Designing a minibinder against Nostoc 1,4-dihydroxy-2-naphthoyl-CoA hydrolase

An exposed beta-strand edge poses a mixed chemical problem: its backbone needs hydrogen-bond partners, while the oily and charged side chains around it each need suitable company. This site on 1,4-dihydroxy-2-naphthoyl-CoA hydrolase from Nostoc sp. combines such a strand with neighboring helices and loops. All structures and binding effects here are computed, and none has been tested experimentally.

Target sequence: MPFTYHRTINFQDTDAAGVVYFANILSICHEGYEASLRTSGISLKEFFTNPSMAFPIVHASVDFLRPLFCGAQVIISLVPQKIGAEKFEINYEIYLADVLVAKAVTRHVCIDANTRSKQELSMEIIQWLDGYRKDTEEVERRKAREVV

Starting binder: SARMEVHLVELDGEYYLAAPIRELGDREFVVDLLDLFGRYLSRRTIVAEAPFPEDDDDGVPVKVRER

Here is the predicted structure of the unmutated complex.
Amino acid sequence: MPFTYHRTINFQDTDAAGVVYFANILSICHEGYEASLRTSGISLKEFFTNPSMAFPIVHASVDFLRPLFCGAQVIISLVPQKIGAEKFEINYEIYLADVLVAKAVTRHVCIDANTRSKQELSMEIIQWLDGYRKDTEEVERRKAREVV
Amino acid sequence: SARMEVHLVELDGEYYLAAPIRELGDREFVVDLLDLFGRYLSRRTIVAEAPFPEDDDDGVPVKVRER
């Protein structure tokens, strides 16, 4: 089941043309990512200051479909997905009044930040991935069928 | 609709994300430079030592220099 994050567009998110700049879309998406981690019981201080296990962004993309202005109340839907033993992506969809206005994808790789060596995803991240992935309903339905 | 791509780069021994805004010449770009958490840092003019990959599954940085 996707995680949802409610956010009002602030003046500082907008550029000289009065619309949200693409880089600020990534920052707003990152707020949603942080909220989802916290909701799953992860300490953000410990998570973002741990030099032996970090999850930096290594690639991102943003599709900006409609302009967003200061005062807009958006809903950000995010779905994390494991894409490898050391990697995950987050797919974001940003809605204004049920209209999709932007999409983003961030790719993250687990590393030891001291050495930059890749590491397998931690159990903590795997539990977070399992909590919000699209096939959560199918896993729960399979378990229910097995009890019968 | 408009699409922006953001790539991992190495500048002066440090890692960043770079979003090419405008191409000025052969592998020369005006970029928005972000930290590895996507926060905006600055706008720079850089020269990339290799083309930005179209599909970067490995997270290998492209080495860049400031012009």

The binder's first strand pairs with the target, its A2, M4 and V6 making backbone hydrogen bonds to target F64, V62 and A60. Below, residues are the binder's unless assigned to the target. Each variant is made from and compared with the reference, the best design so far.

With Y15->R and D58->E, computed binding is about unchanged, so the starting design remains the reference. Position 15, on the second strand, trades packing against target R116 for a positive charge beside it. Loop residue 58 holds target K118 through its backbone, which either acid can do.

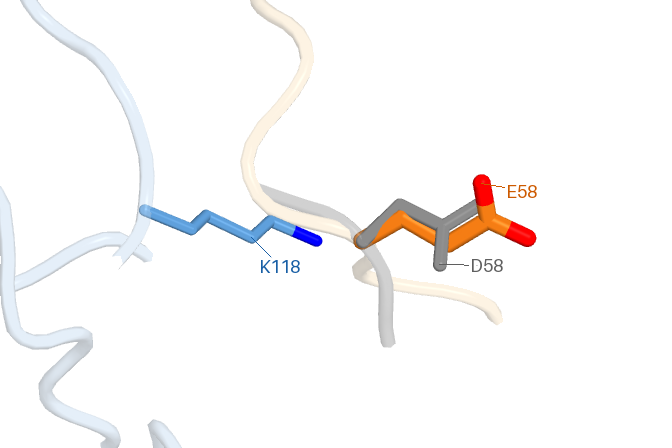
D58->E near target K118, with the old side chain gray, the new one orange and target residues blue. Only one of the repeated predictions is pictured each time, with dashes for its possible hydrogen bonds; the discussion ignores those that don't recur across predictions.

Y15->W with D55->E raises computed binding and becomes the reference. Tryptophan lies against target R116 as tyrosine did, and G13 and E14 gain a backbone hydrogen bond and a salt bridge to that arginine. E55 only grazes target R107. The broader ring may help organize its neighbors, but neither substitution is tested alone.

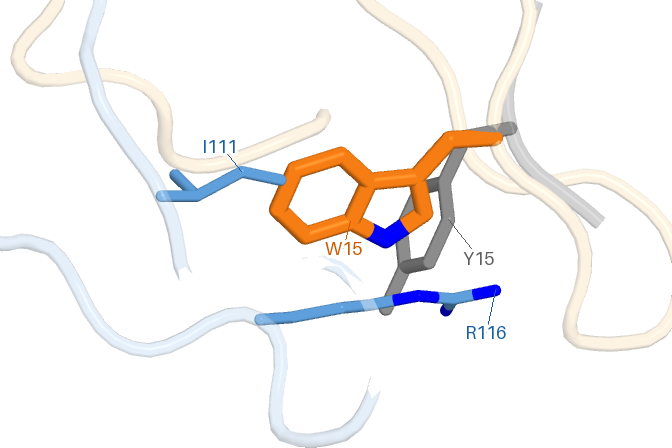
Y15->W with target I111 and R116.

L36->Y with G38->Q sends computed binding far down. In the reference, L36 rests on target P56 and pairs with the backbone of target I57, while G38 sits just within reach of target A23, L26, S27 and I57. The variant cannot be placed reliably, so its contacts offer no explanation.

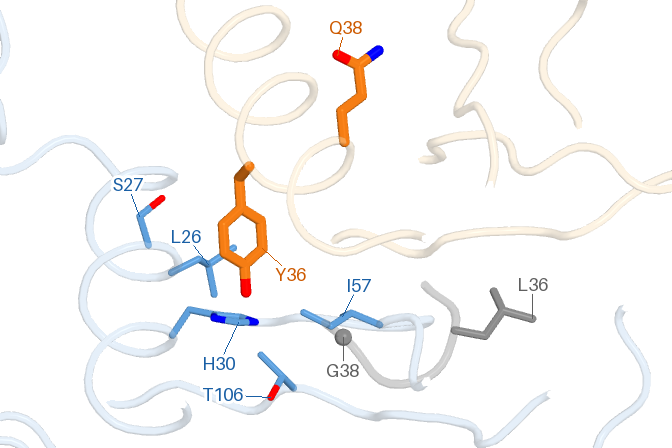
L36->Y and G38->Q, with the old binder overlaid on the new pose, near target L26, S27, H30 and I57.

Pairing L36->Y with G59->M leaves computed binding level. Y36 keeps the leucine's contacts, which points to glutamine at 38 as the previous problem, perhaps for lack of room. M59 reaches target V109, I111 and K118, but D58 loses its bond to that lysine. Neither substitution is kept.

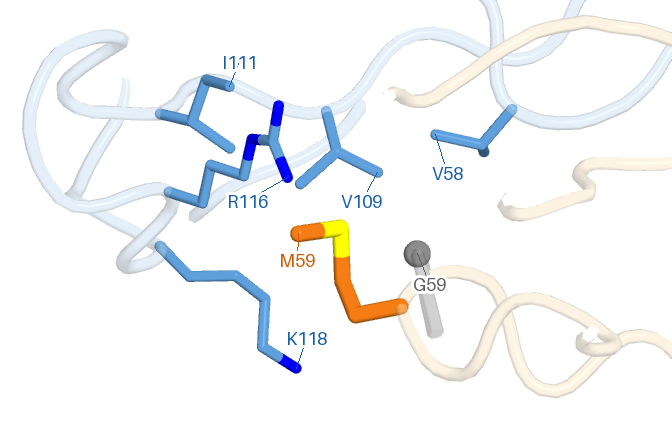
G59->M among target V58, V109, I111 and K118.

A2->R and W15->R together are computed to be neutral. The backbone bond from position 2 to target F64 survives. R15 puts like charge beside target R116, and the G13 and E14 links disappear, though new contacts from M4 and D56 may compensate.

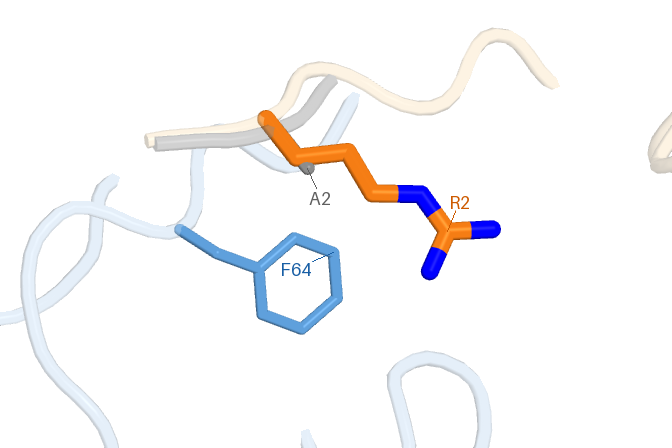
A2->R beside target F64.

Computed binding also holds steady with E14->Q and F37->E. Glutamine gives up the salt bridge to target R116, and E37 keeps target H30 but leaves target F48. A new salt bridge from R39 to target E34 may offset these losses.

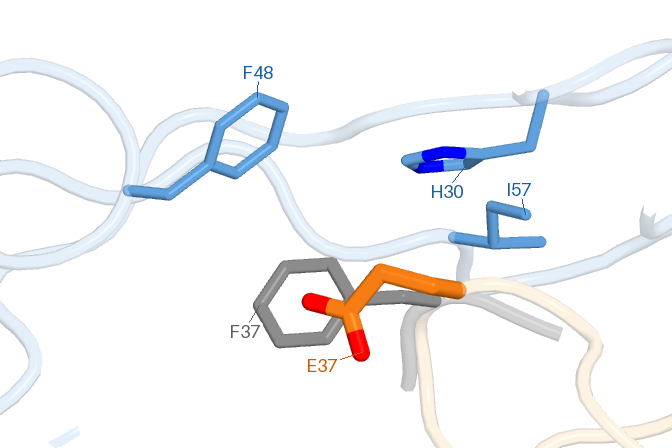
F37->E with target H30, F48 and I57.

A2->Y with E55->D is computed to be slightly favorable, and both are carried forward. Tyrosine retains the backbone bond to target F64 and adds packing against it, a plausible source of the small gain. Position 55 returns to its original aspartate, still only brushing target R107.

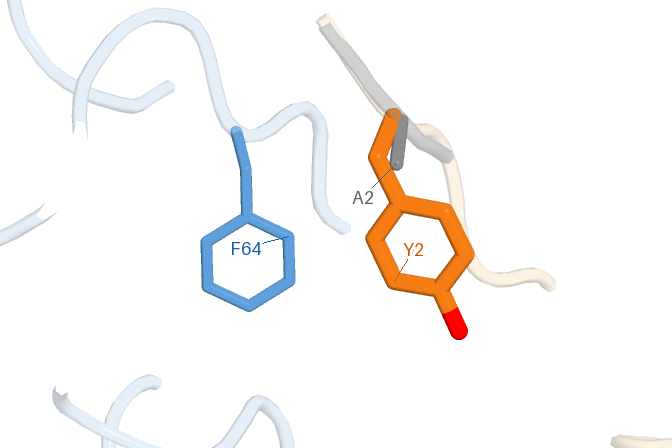
A2->Y beside target F64.

With V6->T and G59->F, computed binding goes up, giving a new reference. Threonine preserves the strand pairing, adds a side-chain hydrogen bond to the backbone of target A60 and touches target F22. Where glycine made only glancing contact, F59 covers target P56, V58, I111 and K118. Both the added bond and the buried nonpolar surface could contribute.

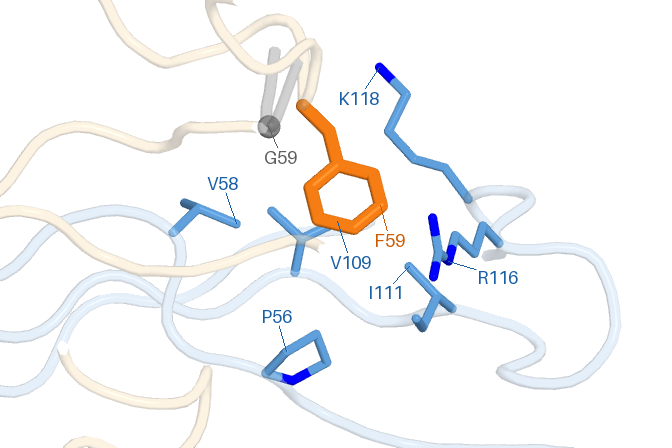
G59->F among target P56, V58, I111 and K118.

T6->V with L34->F is computed to be unfavorable. On the third strand, F34 extends beyond target F22 to target A23 and L26, but valine lacks the hydroxyl that bonded to target A60. The extra packing apparently does not replace that polar contact.

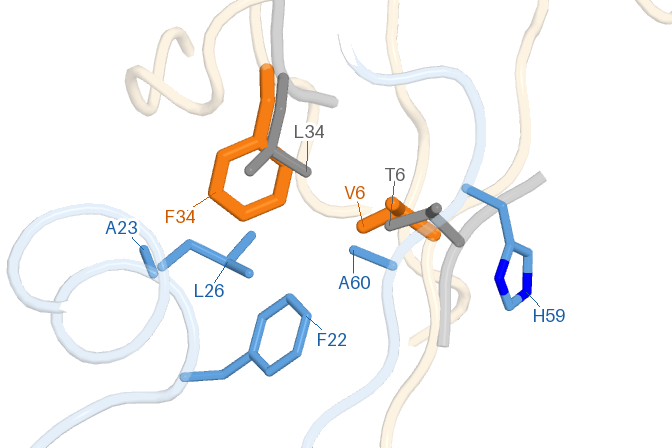
T6->V and L34->F with target F22, A23, L26 and A60.

L36->T and D56->P make little difference to computed binding, and the reference stands. Threonine maintains the contacts with target P56 and I57, so these do not require leucine. Proline stays against target H59 and adds target R107, while M4 loses some packing.

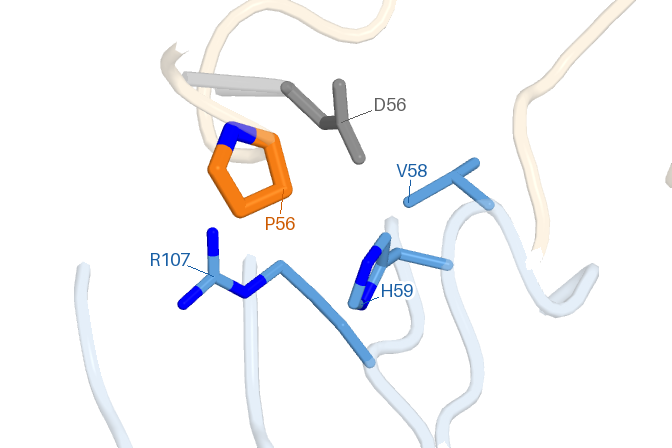
D56->P near target V58, H59 and R107.

For R3->H with D56->E, the computed effect is neutral. Histidine replaces the salt bridge to target D63 with a hydrogen bond, and E56 leaves target H59. A new salt bridge between D57 and target K118 may help balance the exchange.

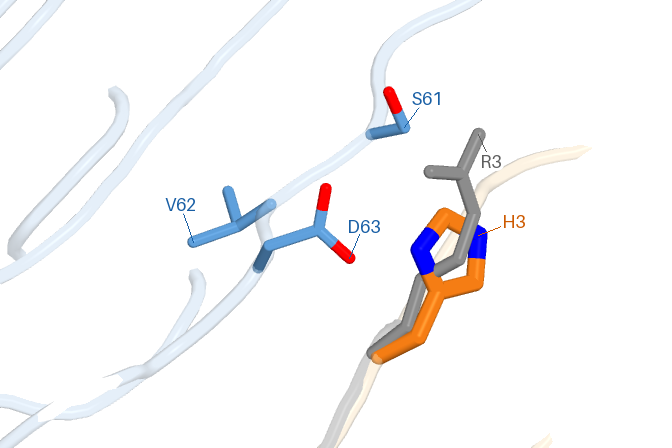
R3->H alongside target S61, V62 and D63.

S1->V plus D56->W leaves computed binding where it is. Valine meets target L65 just as serine does. Tryptophan spreads from target H59 onto target V58, I83, K87 and R107, while F59 loses target K118. A wider footprint does not automatically improve the prediction.

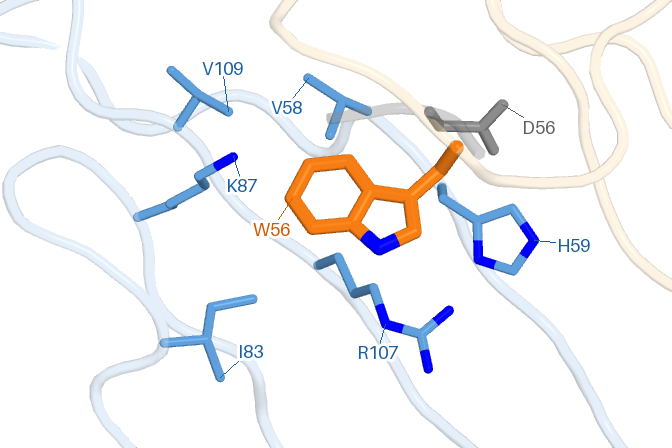
D56->W among target V58, H59, I83, K87 and R107.

Combining W15->R with L34->F produces no clear shift in computed binding. R15 again faces the like charge of target R116, and F34 again reaches target A23 and L26. Since F34 is tolerated here, losing T6 becomes the likelier cause of the earlier decline.

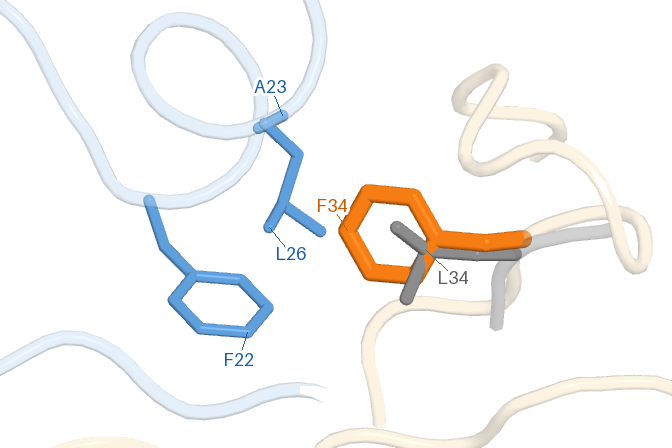
L34->F with target F22, A23 and L26.

Y2->F and M4->I are computed to be neutral together. F2 contacts target Y21 as well as target F64, and isoleucine reproduces methionine's packing and backbone pairing, although D32 loses its hydrogen bond to target Y21. This aromatic patch seems to accept similar hydrophobic shapes.

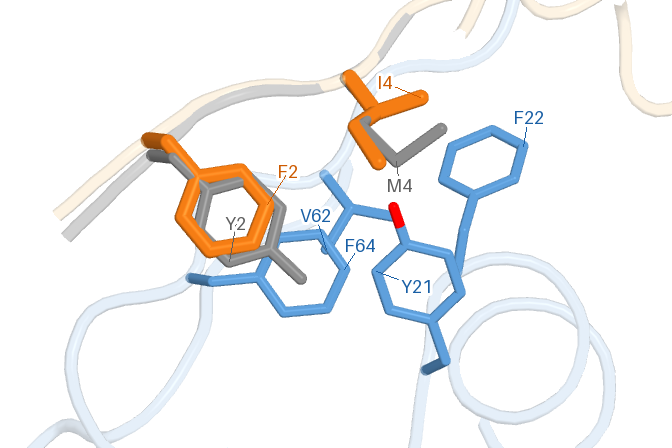
M4->I and Y2->F with target Y21, F22, V62 and F64.

I21->Y with F37->L lowers computed binding. Position 21 remains at the fringe of target Y21. L37 settles on target F48 in place of the phenylalanine's light contacts with target H30, F55, P56 and I57. M4 also loses target Y21 and F64, but it does so in neutral variants too, so the contacts leave the cause unclear.

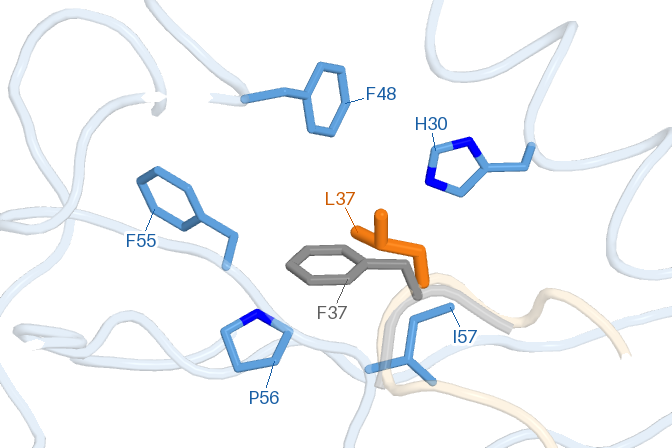
F37->L among target H30, F48, F55, P56 and I57.

Y2->W with L17->Y is computed to be strongly unfavorable. W2 keeps both kinds of contact with target F64. L17, on the second strand, lies against target I57 and V58, whereas tyrosine loses the valine and hydrogen-bonds to the isoleucine's backbone. A bulky, polar-tipped ring may fit this aliphatic spot poorly, though W2 could share the blame.

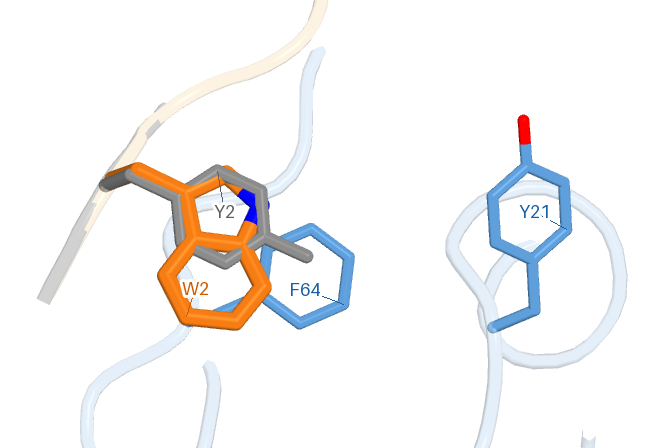
Y2->W near target Y21 and F64.

After S1->G and L36->T, computed binding is essentially the same. Glycine gives up packing on target L65, suggesting that the terminal side chain matters little, and T36 again preserves the backbone bond to target I57.

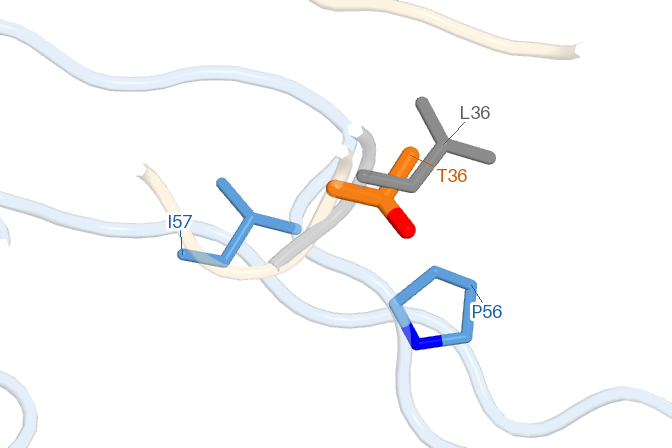
L36->T beside target P56 and I57.

R3->Y with W15->E comes out even in computed binding. Tyrosine lies across target S61 and D63 without the arginine's salt bridge, while E15 forms one with target R116 in place of ring packing. The two exchanges may cancel.

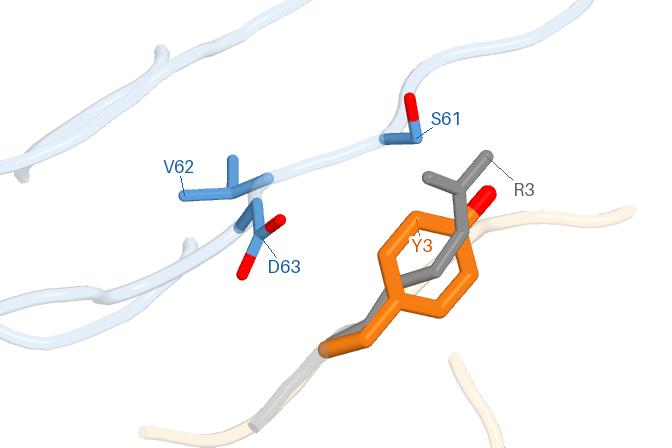
R3->Y alongside target S61, V62 and D63.

Y2->E and F59->L bring no appreciable change in computed binding and are not kept. Glutamate retains only the backbone bond to target F64. Leucine covers target V109, I111 and K118 but leaves target P56 and V58, suggesting that an aliphatic group can also serve here.

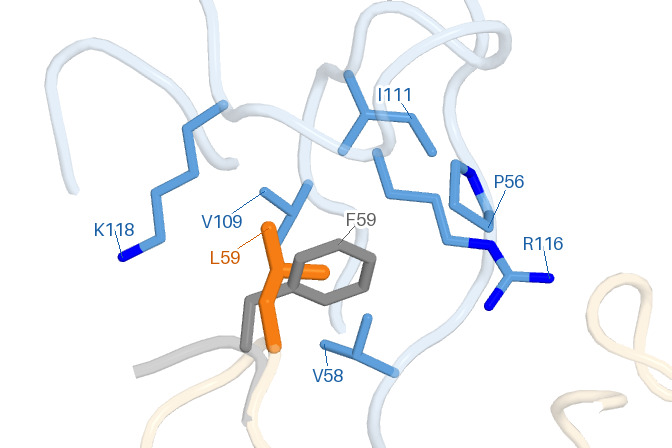
F59->L among target P56, V58, V109, I111 and K118.

The best design overall carries A2->Y, V6->T, Y15->W and G59->F. Its computed binding is far above that of the start, and its interface is modeled with confidence.

Final binder: SYRMETHLVELDGEWYLAAPIRELGDREFVVDLLDLFGRYLSRRTIVAEAPFPEDDDDFVPVKVRER

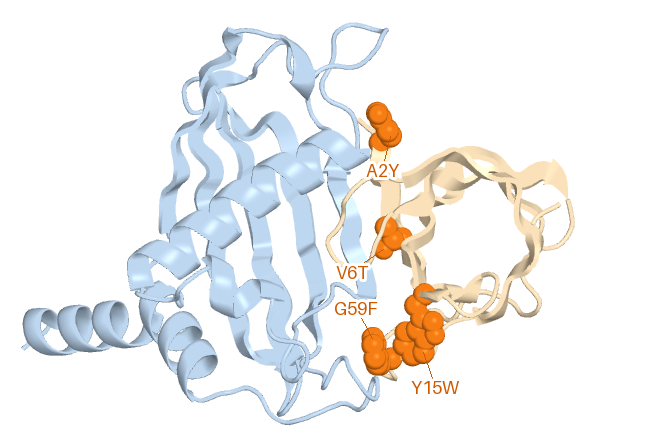
The final complex, with the target pale blue, the binder pale orange and side chains that differ from the start as orange spheres.

The predictions favor a binder whose positions 2, 4 and 6 pair with the backbone of target F64, V62 and A60, and whose position 36 pairs with target I57. On that framework they favor threonine at 6 together with a sizable hydrophobe at 59, a nonpolar residue at 4 against target Y21 and F22, and, mildly, tyrosine or phenylalanine at 2. Tryptophan at 15 suits target R116, although charged replacements are tolerated in the pairs tested. Positions 1, 3, 36 and 56 also accept varied side chains.

The predictions also favor keeping leucine at 17 and glycine at 38. The combinations to avoid are Q38 with Y36, Y17 with W2, L37 with Y21, and V6 with F34, bearing in mind that blame within each pair is at most an inference.